Client: The target is a NUDIX domain-containing protein from Cyanobacteriota, and the site spans several loops and the neighbouring strands and helix. The binder is an antibody Fv.

Target sequence: MNYPVSERVGAFIIRKNVKSLYELLLFEHPDCEESPIQIPGGGIESGESIEAALNREIHEESGLTNLKIIRKLGIADICWLDTKITNRRHCFLLEASFITRDRWEHIVHGDGIDAGFRFSYFWHRPAIDFTLPDEFRVFMTPHHIPELYNSVS

Starting design: VH: EVQLVQSGAEVKKPGESLKISCKGSGYVFKPNGIGWVRQMPGKGLEWMGDIIIAYDKATYSEKFKVQVTISADKSISTAYLQWSSLKASDTAMYYCARLVVYLPYYYETYMNYWGQGTLVTVSS VL: DIVMTQTPLSLSVTPGQPASISCRSSQSLLDPFGNQRLHWYLQKPGQSPQLLIYKGSNRFSGVPDRFSGSGSGTDFTLKISRVEAEDVGVYYCSQTYEFPYTFGQGTKVEIK

How do they meet?

Consultant: With each chain numbered sequentially, heavy CDR-H1 and CDR-H3 meet the target's acidic loop around D31 to E34. All three heavy CDRs approach the hydrophobic patch at target I113 and F117, and CDR-H3 also reaches target W80. Every structure and outcome here comes from computational prediction, and none is measured.

Client: What happens with heavy R to Y at position 98 and L to H at position 103?

Consultant: The modelled interaction gets much weaker, so the start remains the template, the design that receives further edits. Heavy R98 forms a salt bridge with target E33 and a hydrogen bond to the D31 backbone, while heavy L103 rests against target H29, C32 and F117. Losing either the charge or the hydrophobic fit could hurt, but the variant has no reliable pose to show which.

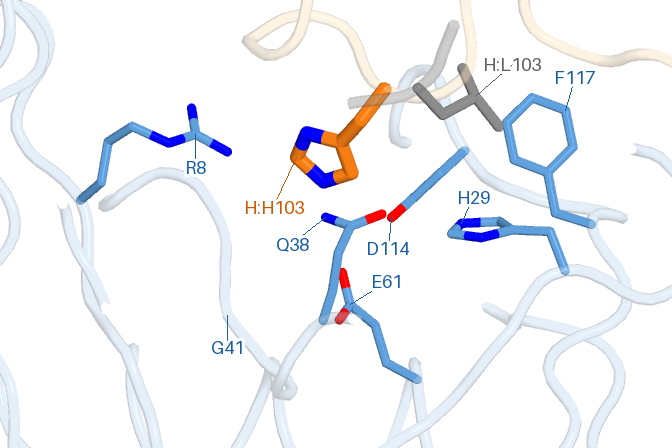
Heavy L to H at position 103, old side chain gray and new orange, with target residues including H29, Q38 and F117 in blue. These views use one predicted model apiece and draw its polar contacts as dashes; only those that persist from model to model count as bonds in the text.

Client: And heavy A to S at position 54 with Y to D at position 107?

Consultant: Again the modelled interaction is far weaker. In the template, heavy A54 touches target F117 and heavy Y107 lies against target W80. Polar replacements plausibly suit those rings poorly, though this design cannot be placed with confidence.

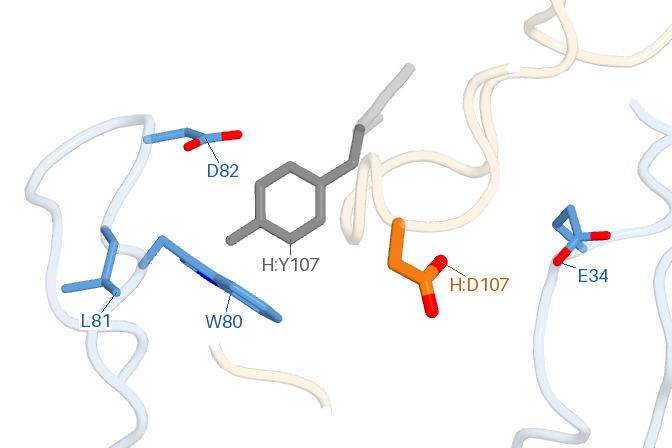
Heavy Y to D at position 107, laid onto the earlier pose, with target E34, W80, L81 and D82.

Client: What about heavy P to A at position 31 and Y to D at position 55?

Consultant: That weakens the modelled interaction. Heavy P31 sits against target C32 and F117, and heavy Y55 against target I113. Both edits remove nonpolar surface, a possible cause, but the new pose is too uncertain to interpret.

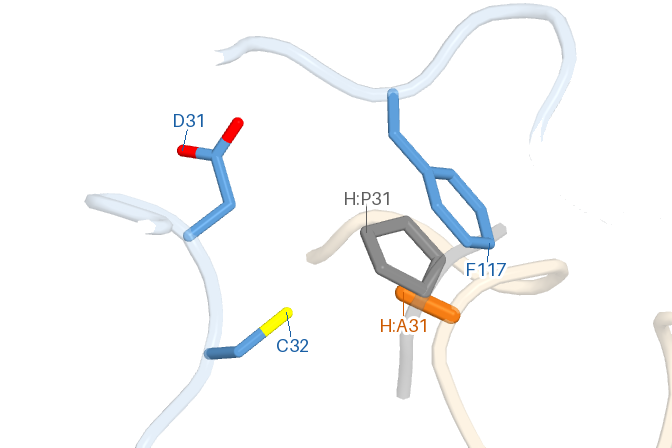
Heavy P to A at position 31, with target D31, C32 and F117.

Client: How do light F to L at position 33 and Y to V at position 97 fare?

Consultant: The modelled interaction gets stronger, and both edits enter the template. In CDR-L1, F33 only grazes target W80, whereas L33 nestles against W80 and D134. In CDR-L3, Y97 has no lasting contact, while V97 makes a backbone-to-backbone hydrogen bond with target D82. Light P32, R37 and F99 also gain contacts, as heavy N32 and R98 lose their bonds to target D31. The smaller side chains may let the light chain settle closer, but neither earns the credit alone.

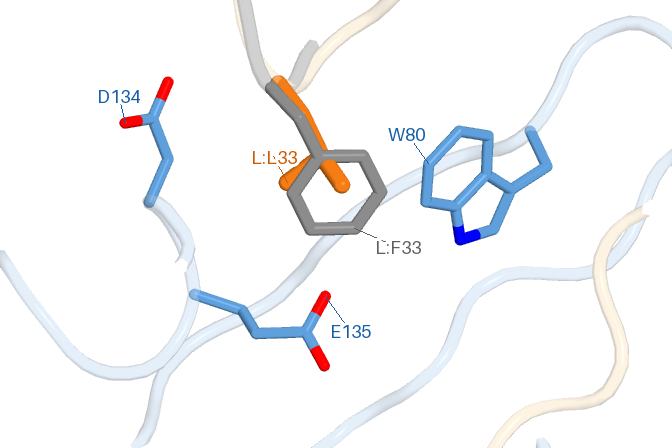
Light F to L at position 33, the old binder laid onto the new pose, with target W80, D134 and E135.

Client: What does heavy Y to N at position 55 do?

Consultant: The modelled interaction is about the same, and the template stands. Either side chain at this CDR-H2 position touches target I113, so the ring seems dispensable. Light R37 loses its salt bridge to target D82 without evident cost.

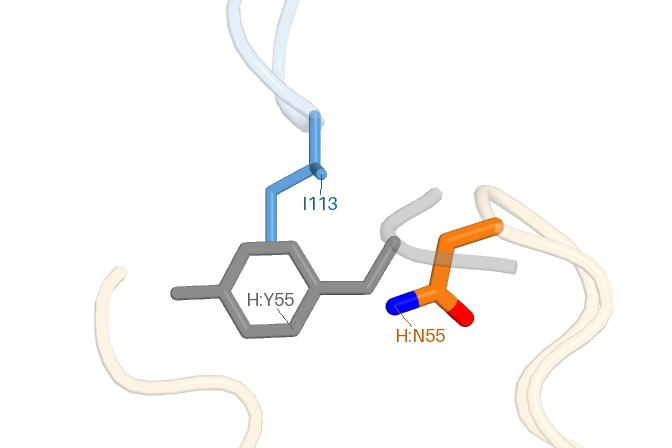
Heavy Y to N at position 55, with target I113.

Client: And heavy N to Y at position 32?

Consultant: This strengthens the modelled interaction and is carried forward. In CDR-H1, N32 merely brushes target D31 and C32. Y32 lies against target C32 and E34 and hydrogen bonds to E34. Its longer reach and polar tip apparently outweigh the loss of backbone bonds from heavy V101 and L103 to target S35.

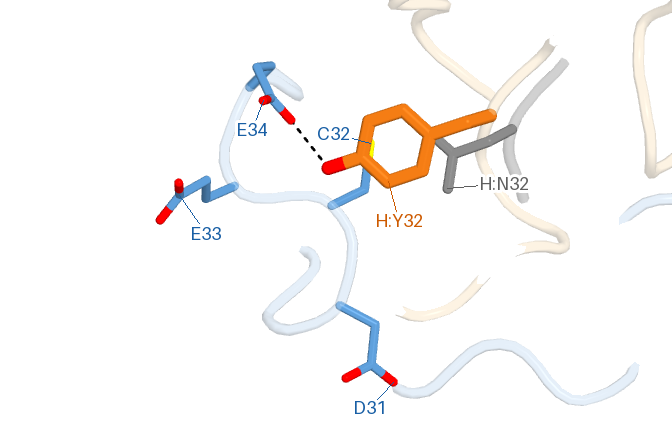
Heavy N to Y at position 32, with target D31, C32, E33 and E34.

Client: What if heavy Y to N at position 55 comes with light E to D at position 98?

Consultant: The modelled interaction grows stronger, making this the template. Heavy N55 keeps the contact with target I113. Light E98 hardly engages the target, but D98 meets L81 and forms a salt bridge with K84, perhaps because the shorter acid places its charge better. Since the heavy edit alone is neutral on an earlier template, the light edit is the likelier cause.

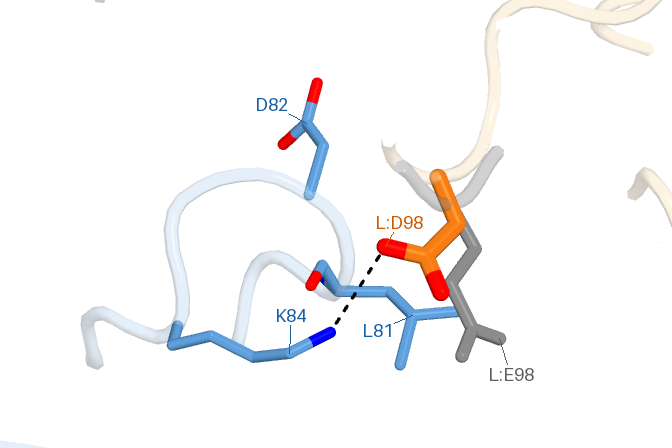
Light E to D at position 98, with target L81, D82 and K84.

Client: How about heavy A to W at position 54?

Consultant: The modelled interaction weakens, so alanine stays. Heavy A54 touches target I113, and W54 adds F117, but heavy L103 loses I113 as the CDR-H3 contacts rearrange. The bulky ring may disturb its neighbours' fit.

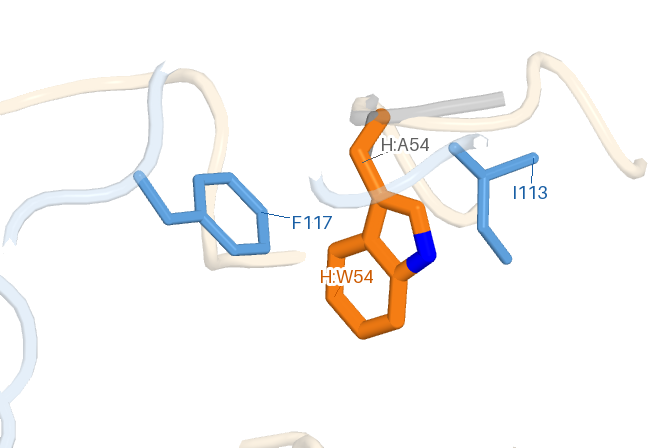
Heavy A to W at position 54, with target I113 and F117.

Client: And heavy Y to F at position 106?

Consultant: It leaves the modelled interaction essentially unchanged and is not kept. In CDR-H3, Y106 skims target T83, while F106, lacking the hydroxyl, leans on target I113 to no clear benefit.

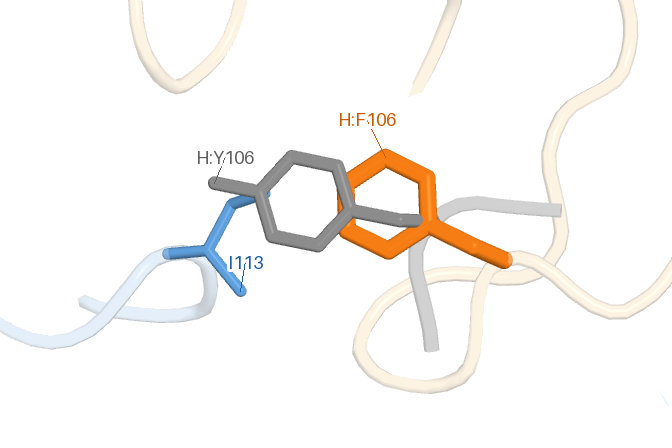
Heavy Y to F at position 106, with target I113.

Client: What comes of heavy P to V at position 31 and V to N at position 100?

Consultant: A weaker modelled interaction, so the template holds. Heavy V31 keeps target H29 and F117 but trades C32 for D31, and heavy N100 touches target E34 as valine does. Heavy K30 shifts its hydrogen bond from the target's A115 backbone to G116. Proline may help shape CDR-H1, though either edit could be responsible.

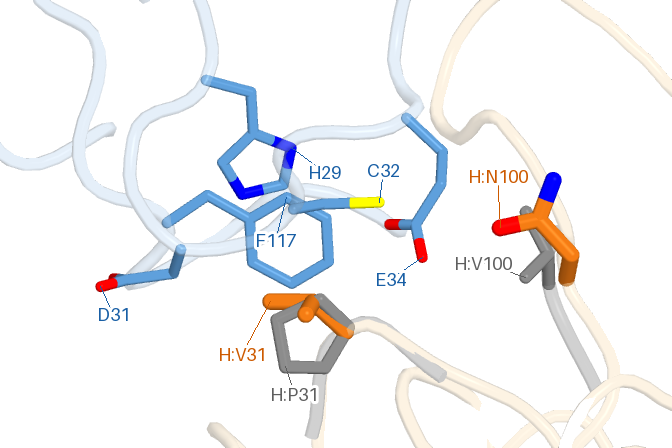
Heavy P to V at position 31 and V to N at position 100, with target H29, D31, C32, E34 and F117.

Client: What about heavy P to F at position 31 with light D to H at position 98?

Consultant: The modelled interaction gets much weaker, and neither is kept. Heavy F31 retains proline's partners and adds target D31, whereas light H98 loses the salt bridge to target K84 and most contact with L81. The missing charge is a plausible cause, but replacing the rigid proline may also matter.

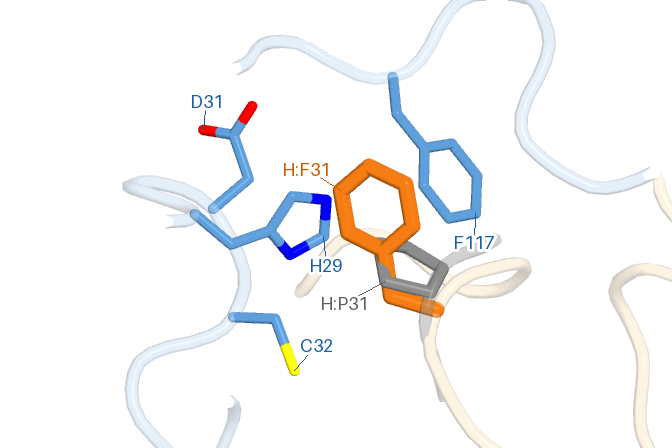
Heavy P to F at position 31, with target H29, D31, C32 and F117.

Client: And heavy P to A at position 31 with V to I at position 100?

Consultant: This pair weakens the modelled interaction and is dropped. Heavy I100 still meets target E34, but heavy A31 scarcely reaches target H29, C32 and F117, and heavy K30 loses its bond to target A115. That points toward the loss of proline without isolating it.

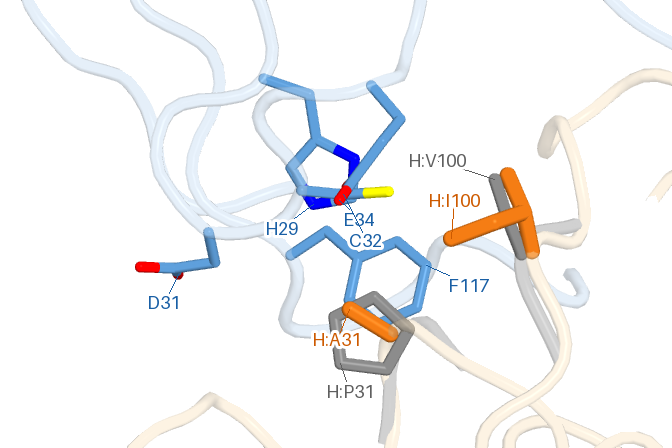
Heavy P to A at position 31 and V to I at position 100, with target H29, D31, C32, E34 and F117.

Client: How does heavy Y to W at position 106 fare?

Consultant: The modelled interaction holds about level, and tyrosine stays. Like phenylalanine, tryptophan exchanges a faint touch on target T83 for contact with I113, so these aromatics look interchangeable here.

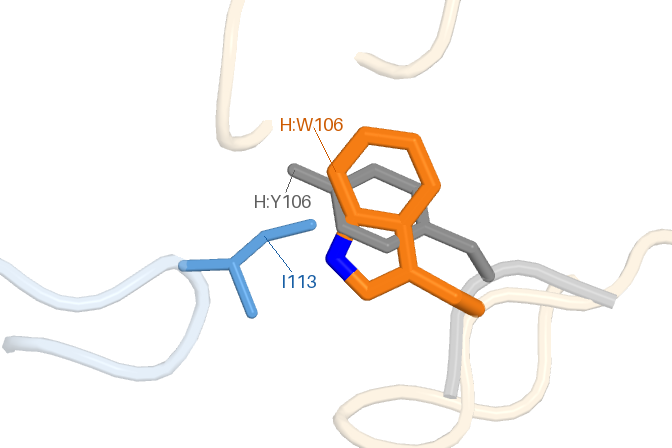
Heavy Y to W at position 106, with target I113.

Client: What happens with heavy Y to P at position 32?

Consultant: The modelled interaction becomes far weaker, so the template keeps Y32. Proline makes no stable contact, giving up target C32 and the hydrogen bond to E34. Heavy K30 and P31 lose contacts too, suggesting that a second proline distorts the loop.

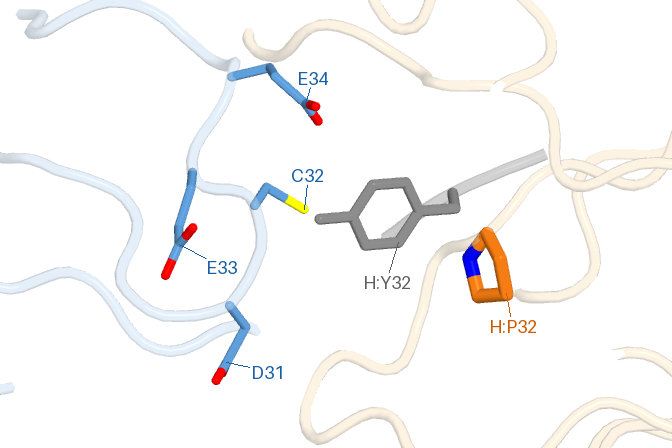
Heavy Y to P at position 32, with target D31, C32, E33 and E34.

Client: And heavy Y to F at position 102?

Consultant: There is little change in the modelled interaction, and none to the template. Both rings lie along target E34, S35 and P36, so the hydroxyl appears unnecessary at this CDR-H3 position.

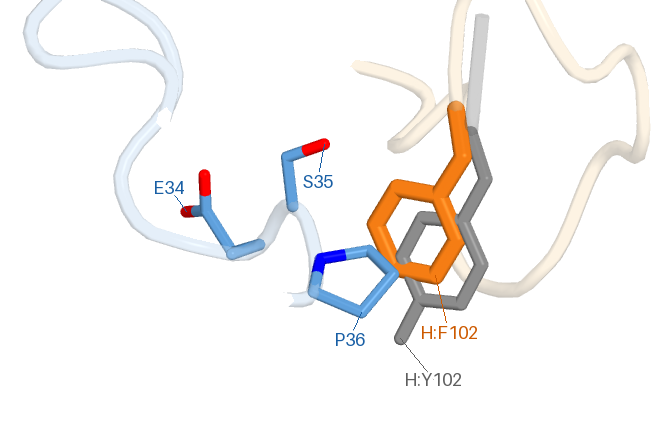
Heavy Y to F at position 102, with target E34, S35 and P36.

Client: What about heavy K to V at position 30?

Consultant: The modelled interaction stays much the same, and lysine is retained. Heavy K30 bonds to the target's A115 backbone and rests on F117, while V30 only grazes F117. Light L33 gains target E135, but the contacts don't clearly explain why the loss costs so little.

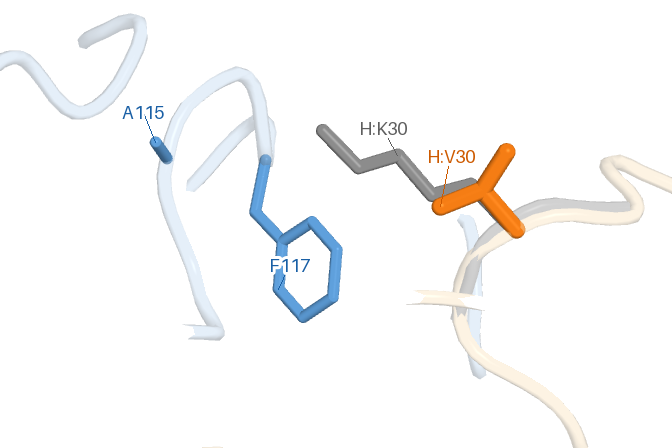
Heavy K to V at position 30, with target A115 and F117.

Client: Which design is best overall?

Consultant: The one carrying heavy Y32 and N55 with light L33, V97 and D98. Its modelled interaction is far stronger than the starting design's, and its interface is predicted with confidence.

Its sequence: VH: EVQLVQSGAEVKKPGESLKISCKGSGYVFKPYGIGWVRQMPGKGLEWMGDIIIANDKATYSEKFKVQVTISADKSISTAYLQWSSLKASDTAMYYCARLVVYLPYYYETYMNYWGQGTLVTVSS VL: DIVMTQTPLSLSVTPGQPASISCRSSQSLLDPLGNQRLHWYLQKPGQSPQLLIYKGSNRFSGVPDRFSGSGSGTDFTLKISRVEAEDVGVYYCSQTVDFPYTFGQGTKVEIK

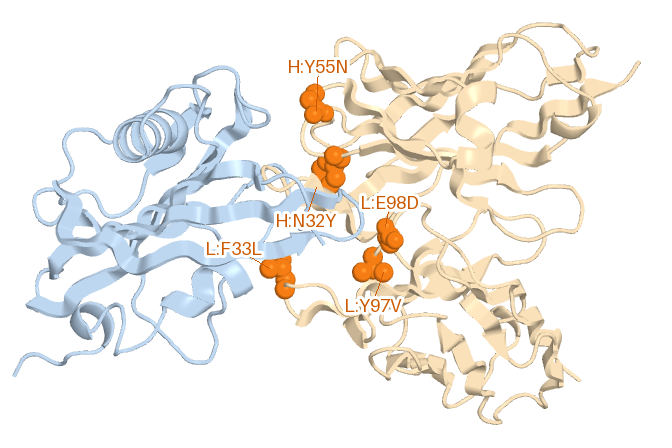
The whole final complex, target pale blue and binder pale orange, with side chains that differ from the start as orange spheres.

Client: So what does this target want from a binder?

Consultant: The predictions favor surrounding target E34 with hydrogen bond donors and a positive charge, here heavy Y32, N112 and R98, with an aromatic ring alongside at heavy position 102. They favor nonpolar contact at target I113 and F117, from heavy P31, A54 and L103, and at target W80, from heavy Y107 and light P32 and L33. A short acid at light position 98 appears to suit target K84.

Heavy positions 30, 55, 102 and 106 tolerate the single edits tried. The predictions argue against tryptophan at heavy position 54 and proline at heavy position 32. Less certainly, because those edits come in pairs, they discourage replacing heavy P31, R98, L103 or Y107, or removing the negative charge at light position 98.